Q: The target is the ribonuclease P protein subunit p14-like from Branchiostoma.

Target sequence: MKRIVSKGDAPYYYLKVLLEFEDKTMAVDVLTFRTVIMKAMMSMYGEVGAAVQIDILKYEDKTISAILRVAGSNMVKLWGALTMLSYYDEKPCAFRVHQVSPFLMAFAASSRQLLLHTE

Starting minibinder: SSSKIQKAIDYAKRVRDKVDNVYVKAVLQRLVDELEEMKREGSSLEEARKVVDKYMAMMYGAAPEEDVQYLRNKLLNILQ

Structure prediction before any mutation:
Amino acid sequence: MKRIVSKGDAPYYYLKVLLEFEDKTMAVDVLTFRTVIMKAMMSMYGEVGAAVQIDILKYEDKTISAILRVAGSNMVKLWGALTMLSYYDEKPCAFRVHQVSPFLMAFAASSRQLLLHTE
Amino acid sequence: SSSKIQKAIDYAKRVRDKVDNVYVKAVLQRLVDELEEMKREGSSLEEARKVVDKYMAMMYGAAPEEDVQYLRNKLLNILQ
């Protein structure tokens, strides 16, 4: 697990994560996926501490995996919460964080397109 | 009232199709589905506005707050 650490502030970090349940028959849509993330954050930091904007830029339901975006100042907080989760809805599960990077080269997705005004 | 609900549906679909945030797309799809059911049932604009607020609440923290507020205001203005 080798990576180049940026020396300056990065405005955003991107995390490629997988949610793995012990029960392999689990079907998890993106709404539930986010709920599990927020449970992890709430469990570790409480309601106020979990008030962090987390964007889901890609989601694959067959693999229960996503690309997340978070402000750089909150990246370690999110990563810590994800690694500590061990169950959801009384079902054993764990996040696997496969990749963390300040660069989303091939996936330059933007949640700001809500402001493109679909008039 | 039924025409206003349809206008809200149309706007939500346009936003859904344009955004890249897949969580927002999923929330907007559910909003569209419920508004379509409400239109078929002849629901009031007040009921439709409450449904909009329910789904907008699901977006806070999942998208920039300014964008969520803009979207909410546009939908509620259509439904008044």
């Amino acid at each position: 697990m080798k990576r180049i650490v940026s020396k300056g502030d990065a405005p955003y970090y991107y995390l490629k994560v997988l949610l793995e349940f012990e029960d392999k028959t689990m079907a998890v849509d993106v709404l539930t996926f986010r709920t599990v993330i927020m449970k992890a954050m709430m469990s570790m930091y409480g309601e106020v501490g979990a008030a962090v904007q987390i964007d889901i830029l890609k989601y694959e339901d067959k693999t229960i995996s996503a690309i997340l975006r978070v402000a750089g100042s909150n990246m370690v907080k999110l990563w810590g919460a994800l690694t500590m989760l061990s169950y959801y809805d009384e079902k054993p599960c764990a996040f696997r964080v496969h990749q963390v990077s300040p660069f989303l080269m091939a996936f330059a997705a933007s949640s700001r397109q809500l402001l493109l005004h679909t008039e | 009232s039924s025409s206003k609900i349809q206008k809200a549906i149309d706007y939500a679909k346009r936003v859904r199709d344009k955004v890249d945030n897949v969580y927002v797309k999923a929330v907007l799809q559910r909003l569209v589905d419920e508004l379509e059911e409400m239109k078929r049932e002849g629901s009031s604009l007040e009921e439709a506005r409450k449904v909009v607020d329910k789904y907008m609440a699901m977006m806070y923290g999942a998208a920039p707050e300014e964008d969520v507020q803009y979207l909410r205001n546009k939908l509620l203005n259509i439904l008044q």

A: All structures and binding effects discussed here are predicted by computation, not measured in a laboratory.

Q: What does the binder mutation Tyr23→Asp do?

A: It is predicted to diminish binding sharply. Tyr23, on helix 2, rests against the target's Val30, Leu31, Arg34 and Ile56. Aspartate leaves no reliable binding arrangement, probably because a short, charged side chain covers this largely hydrophobic patch poorly. Tyrosine stays.

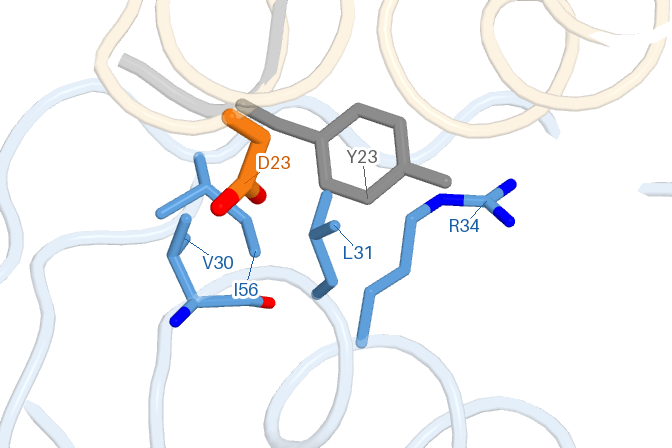
Tyr23→Asp overlaid on the earlier pose, with the old side chain gray, the new one orange, and target Val30, Leu31, Arg34 and Ile56 blue. Throughout, dashed lines are the polar contacts of just the one model drawn; only those that persist from model to model count as bonds in the text.

Q: What about Ala62→Gln?

A: Predicted binding is greatly reduced, so alanine remains. This loop residue sits against target Arg34, and with glutamine the binder cannot be placed confidently. There may be room for only a small side chain.

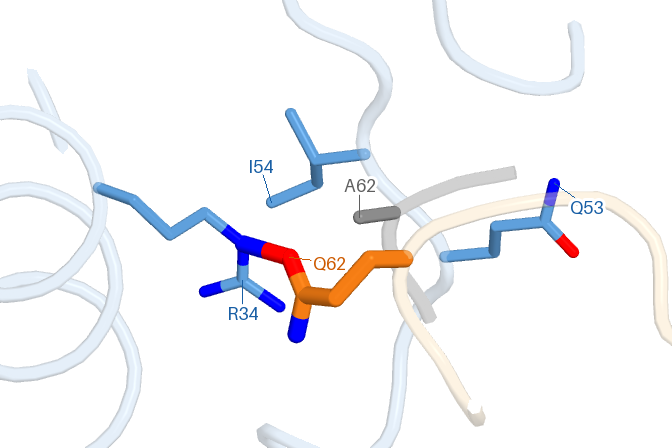
Ala62→Gln with target Arg34, Gln53 and Ile54.

Q: And Gly61→Asn, next door?

A: That is expected to help, and it gives the best design so far. Asparagine keeps glycine's backbone hydrogen bond with target Ile54 and adds contact with target Ala51 and Val52, which plausibly explains the gain. The backbone bond to target Arg34 passes from binder position 61 to Tyr60.

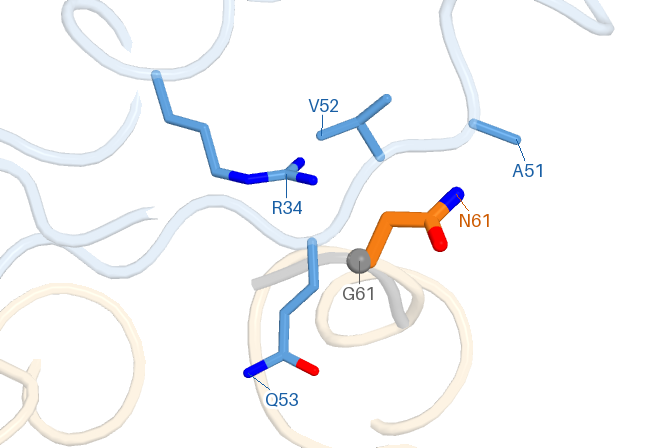
Gly61→Asn with target Arg34, Ala51, Val52 and Gln53.

Q: How does Arg14→Tyr + Tyr23→Glu compare with that design?

A: It is a poorer predicted binder and is dropped. Neither residue at position 14, on helix 1, steadily touches the target. Glu23 reaches the same patch as tyrosine and forms a salt bridge with target Arg34, but the binder shifts. Despite some new contacts, its Val22 loses a backbone bond to target Ile56 and contact with Leu57 and Lys58. Those losses may outweigh the salt bridge, though neither mutation is isolated.

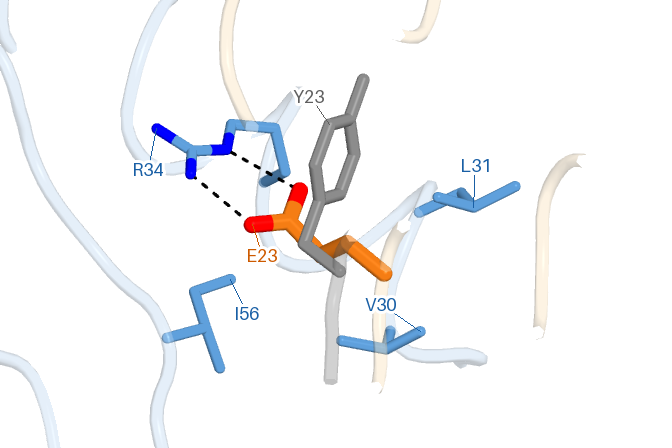
Tyr23→Glu with target Val30, Leu31, Arg34 and Ile56.

Q: What happens with Val27→Leu?

A: Predicted affinity is lower, so valine stays. On helix 2, valine only grazes target Leu31, whereas leucine packs against it, and binder Tyr70 also meets target His117. These added contacts do not explain the decline.

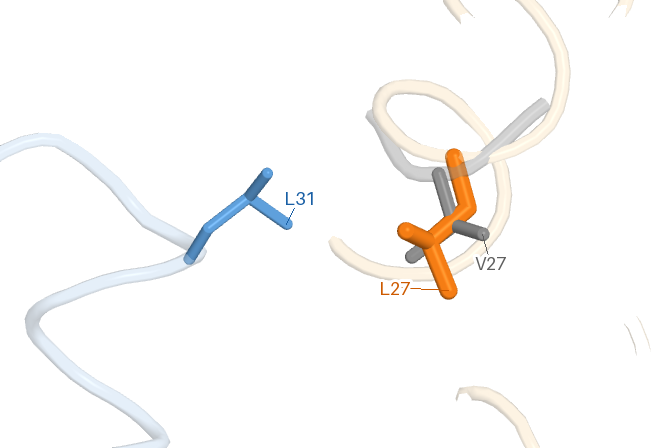
Val27→Leu with target Leu31.

Q: And Asp67→Ser?

A: It is expected to hurt and is set aside. Neither side chain at this helix 4 position makes lasting contact with the target, leaving the cause unclear.

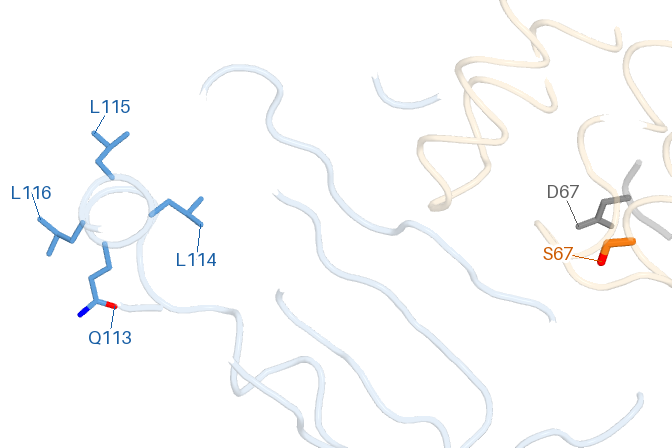
Asp67→Ser with target Gln113, Leu114, Leu115 and Leu116.

Q: How does Ala62→Thr fare?

A: It is a far poorer predicted binder. Where alanine fits against target Arg34, threonine yields no dependable pose. As with glutamine, the extra bulk may crowd the loop, and alanine is kept.

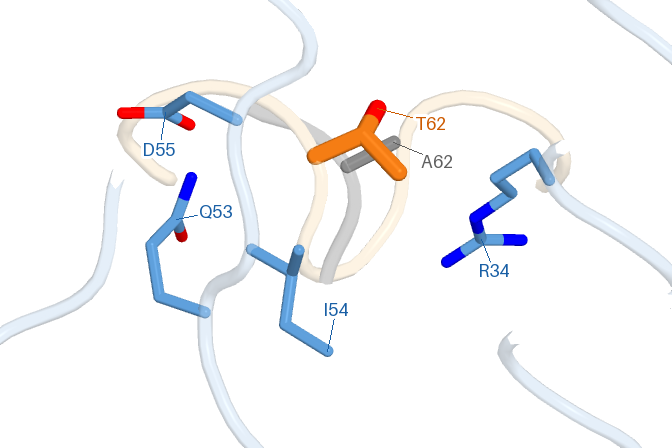
Ala62→Thr with target Arg34, Gln53, Ile54 and Asp55.

Q: What comes of Tyr11→Arg + Tyr60→Lys?

A: Predicted binding is improved, and both mutations carry forward. Position 11, on helix 1, has no persistent target contact before or after. Loop residue 60 bonds to target Arg34 through its backbone either way. The contacts reveal neither the reason nor which mutation matters.

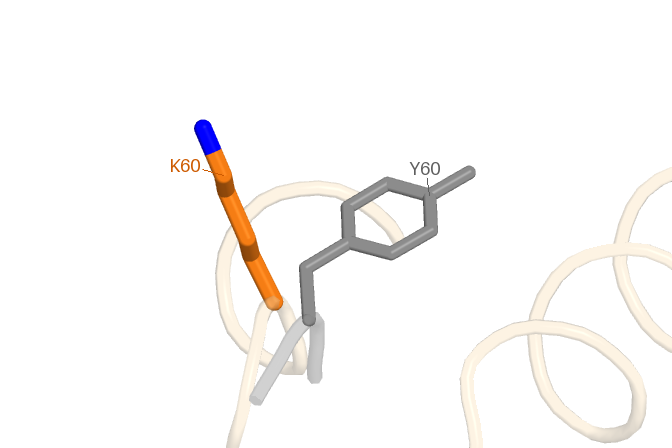
Tyr60→Lys, with no target residue near enough to draw.

Q: What does Tyr23→Phe do?

A: It is predicted to diminish binding, so tyrosine remains. Phenylalanine still covers target Val30, Leu31, Arg34 and Ile56. The missing hydroxyl apparently contributes something, although no specific contact accounts for it.

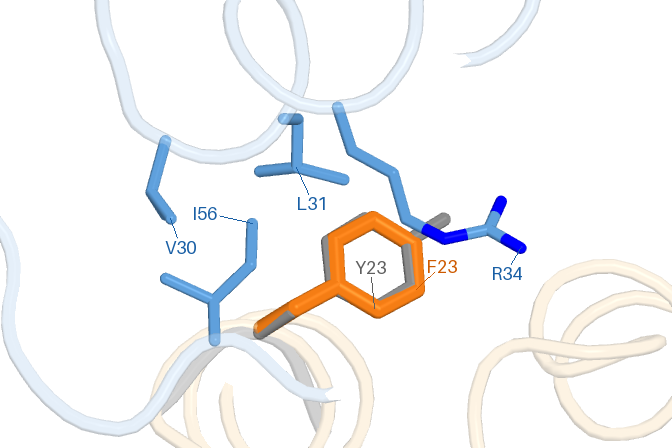
Tyr23→Phe with target Val30, Leu31, Arg34 and Ile56.

Q: And Asn61→Val?

A: Predicted affinity is much lower. Asparagine lies against target Ala51 and Val52 and bonds to the Ile54 backbone, while the valine variant has no trustworthy placement. Valine branches close to the backbone and may resist a loop shape that asparagine and glycine allow. Asparagine stays.

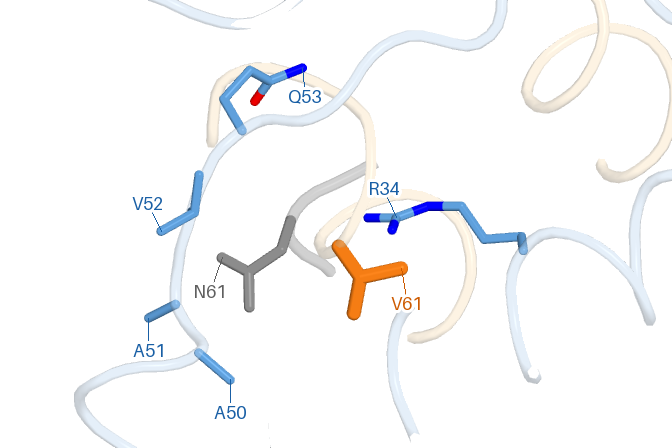
Asn61→Val with target Arg34, Ala51, Val52 and Gln53.

Q: How about Ala26→Val?

A: Predicted binding is essentially unchanged, and alanine is retained. On helix 2, alanine touches target Leu31, and valine reaches Val30 as well. Meanwhile, binder Val22 loses its packing against target Ile56 and Leu57, so the changes may cancel.

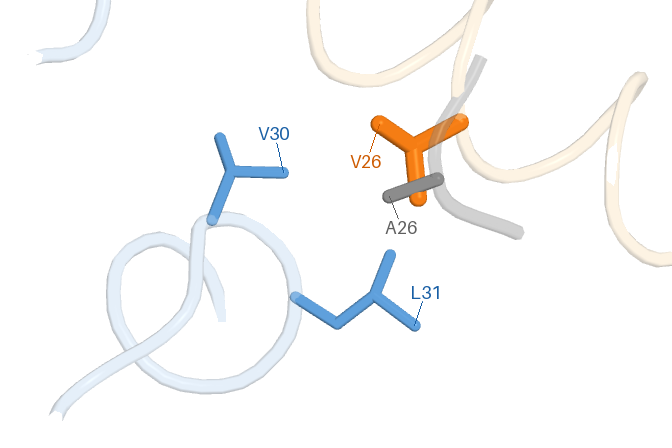
Ala26→Val with target Val30 and Leu31.

Q: What follows from Asp20→Glu + Arg30→Glu?

A: This step is expected to hurt badly and is discarded. Beforehand, the binder's loop residue Asp20 forms a salt bridge with target Arg69, while Arg30, on helix 2, pairs with target Asp29 and leans on Leu31. Afterward, no convincing pose emerges. Repulsion between Glu30 and target Asp29 is a plausible cause, but either mutation could contribute.

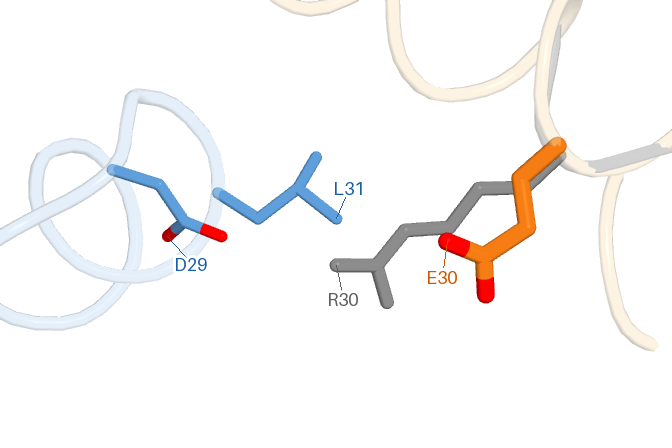
Arg30→Glu overlaid on the earlier pose, with target Asp29 and Leu31.

Q: And Asn61→Gly + Ala63→Ser?

A: Predicted binding is reduced, so neither is kept. Glycine makes backbone bonds to target Arg34 and Ile54 but gives up asparagine's contact with Ala51 and Val52. Loop residue 63 only brushes target Gln53 and Asp55 in either form. The result fits asparagine's earlier advantage, without ruling out an effect of serine.

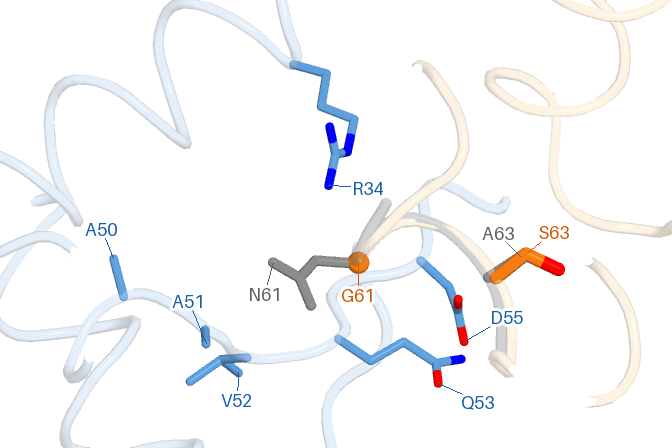
Asn61→Gly + Ala63→Ser with target Arg34, Ala51, Val52, Gln53 and Asp55.

Q: What does Leu71→Ala do?

A: It is predicted to boost binding and joins the best design so far. Neither residue at this helix 4 position steadily contacts the target, yet the interface rearranges. Binder Asn21 gains a hydrogen bond to the backbone of target Ile56, and binder Asn61 reaches target Gln53. Binder Val22 trades its contacts with target Ile56 and Leu57 for one with Tyr59. The smaller side chain may act indirectly, letting the binder settle differently.

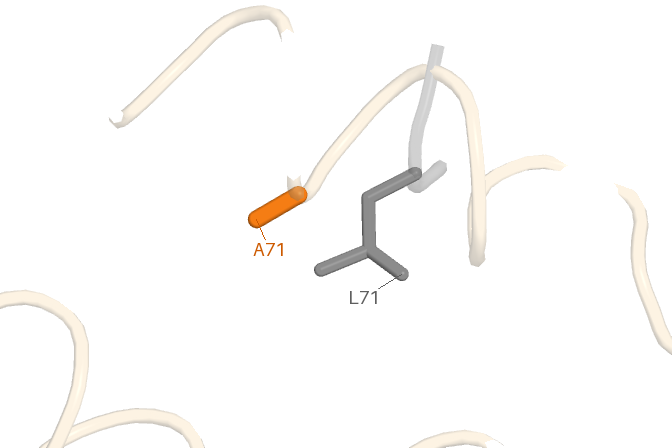
Leu71→Ala with the earlier binder overlaid on the variant's pose and no target residue near enough to draw.

Q: How does Asn21→Asp + Asn61→Gly turn out?

A: Predicted affinity is far lower, and the pair is dropped. Loop residue 21 still bonds to target Ile56, but now puts a negative charge beside target Asp55. Gly61 loses contact with target Val52 and Gln53, and a backbone bond to target Ile56 moves from binder Ala62 to Val22. Repulsion and lost packing may both contribute.

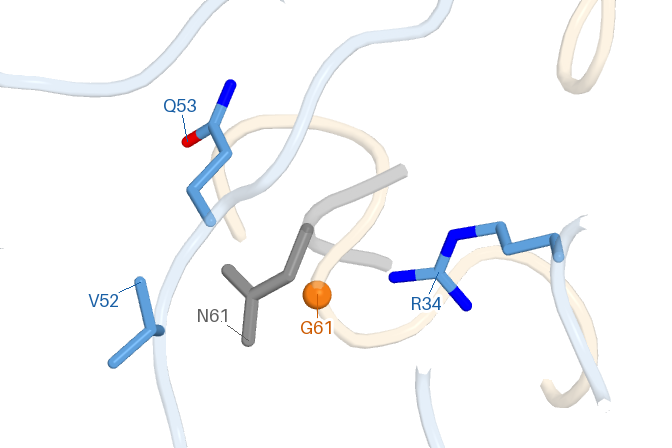
Asn61→Gly with target Arg34, Val52 and Gln53.

Q: What about Arg30→Lys + Met59→Leu?

A: Together they are predicted to diminish binding severely, so neither carries forward. Arg30 engages target Asp29 and Leu31, while Met59, on helix 3, has no stable target contact. The variant cannot be positioned reliably. Lysine keeps the charge but may lack arginine's reach, or leucine may disturb the binder's own packing.

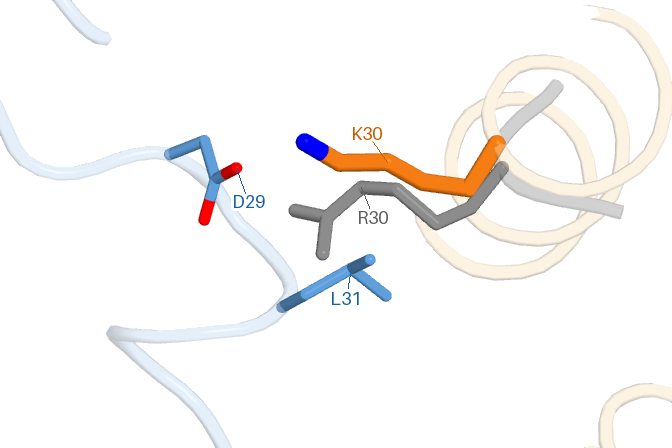
Arg30→Lys with target Asp29 and Leu31.

Q: And Tyr23→Ile?

A: It is a much poorer predicted binder, and tyrosine stays. Isoleucine meets the same target patch, but the binder moves. Its Asn21 loses the bond to target Ile56, and its Val22 slides from target Lys58 and Tyr59 onto Ile56. Hydrophobic character alone seems unable to replace the ring's shape.

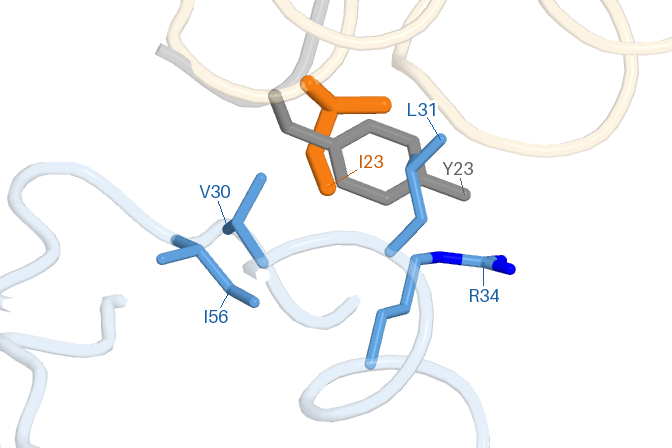
Tyr23→Ile with target Val30, Leu31, Arg34 and Ile56.

Q: Which design comes out best overall?

A: The one carrying Tyr11→Arg + Tyr60→Lys + Gly61→Asn + Leu71→Ala. It is a far better predicted binder than the start, with a confidently modelled interface.

Final sequence: SSSKIQKAIDRAKRVRDKVDNVYVKAVLQRLVDELEEMKREGSSLEEARKVVDKYMAMMKNAAPEEDVQYARNKLLNILQ

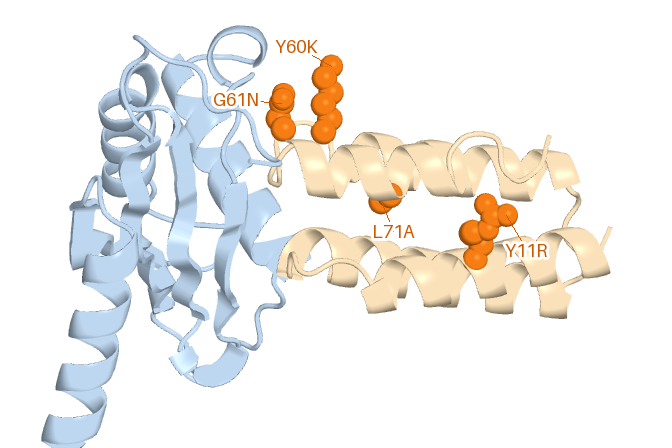
The final complex, with the target pale blue, the binder pale orange and side chains that differ from the start as orange spheres.

Q: What does this target want from a binder?

A: The predictions favor a helix and a loop working together. On the helix, Tyr23 covers target Val30, Leu31, Arg34 and Ile56, and is preferred over phenylalanine, isoleucine and aspartate. Ala26 and Val27 meet target Leu31 and gain nothing from the larger residues tried. Arg30 complements target Asp29, though it is never varied alone. Near the helix's start, neutral Asn21 bonds to target Ile56, and Val22 rests on target Lys58 and Tyr59.

In the loop, the predictions favor asparagine at 61 and a small alanine at 62, whose backbones bond to target Ile54 and Ile56. They also favor Ala71 and the Arg11 and Lys60 pair, without steady contacts from those side chains. They disfavor valine at 61, extra bulk at 62, serine at 67 and, on the evidence of paired mutations only, negative charges beside target Asp29 or Asp55.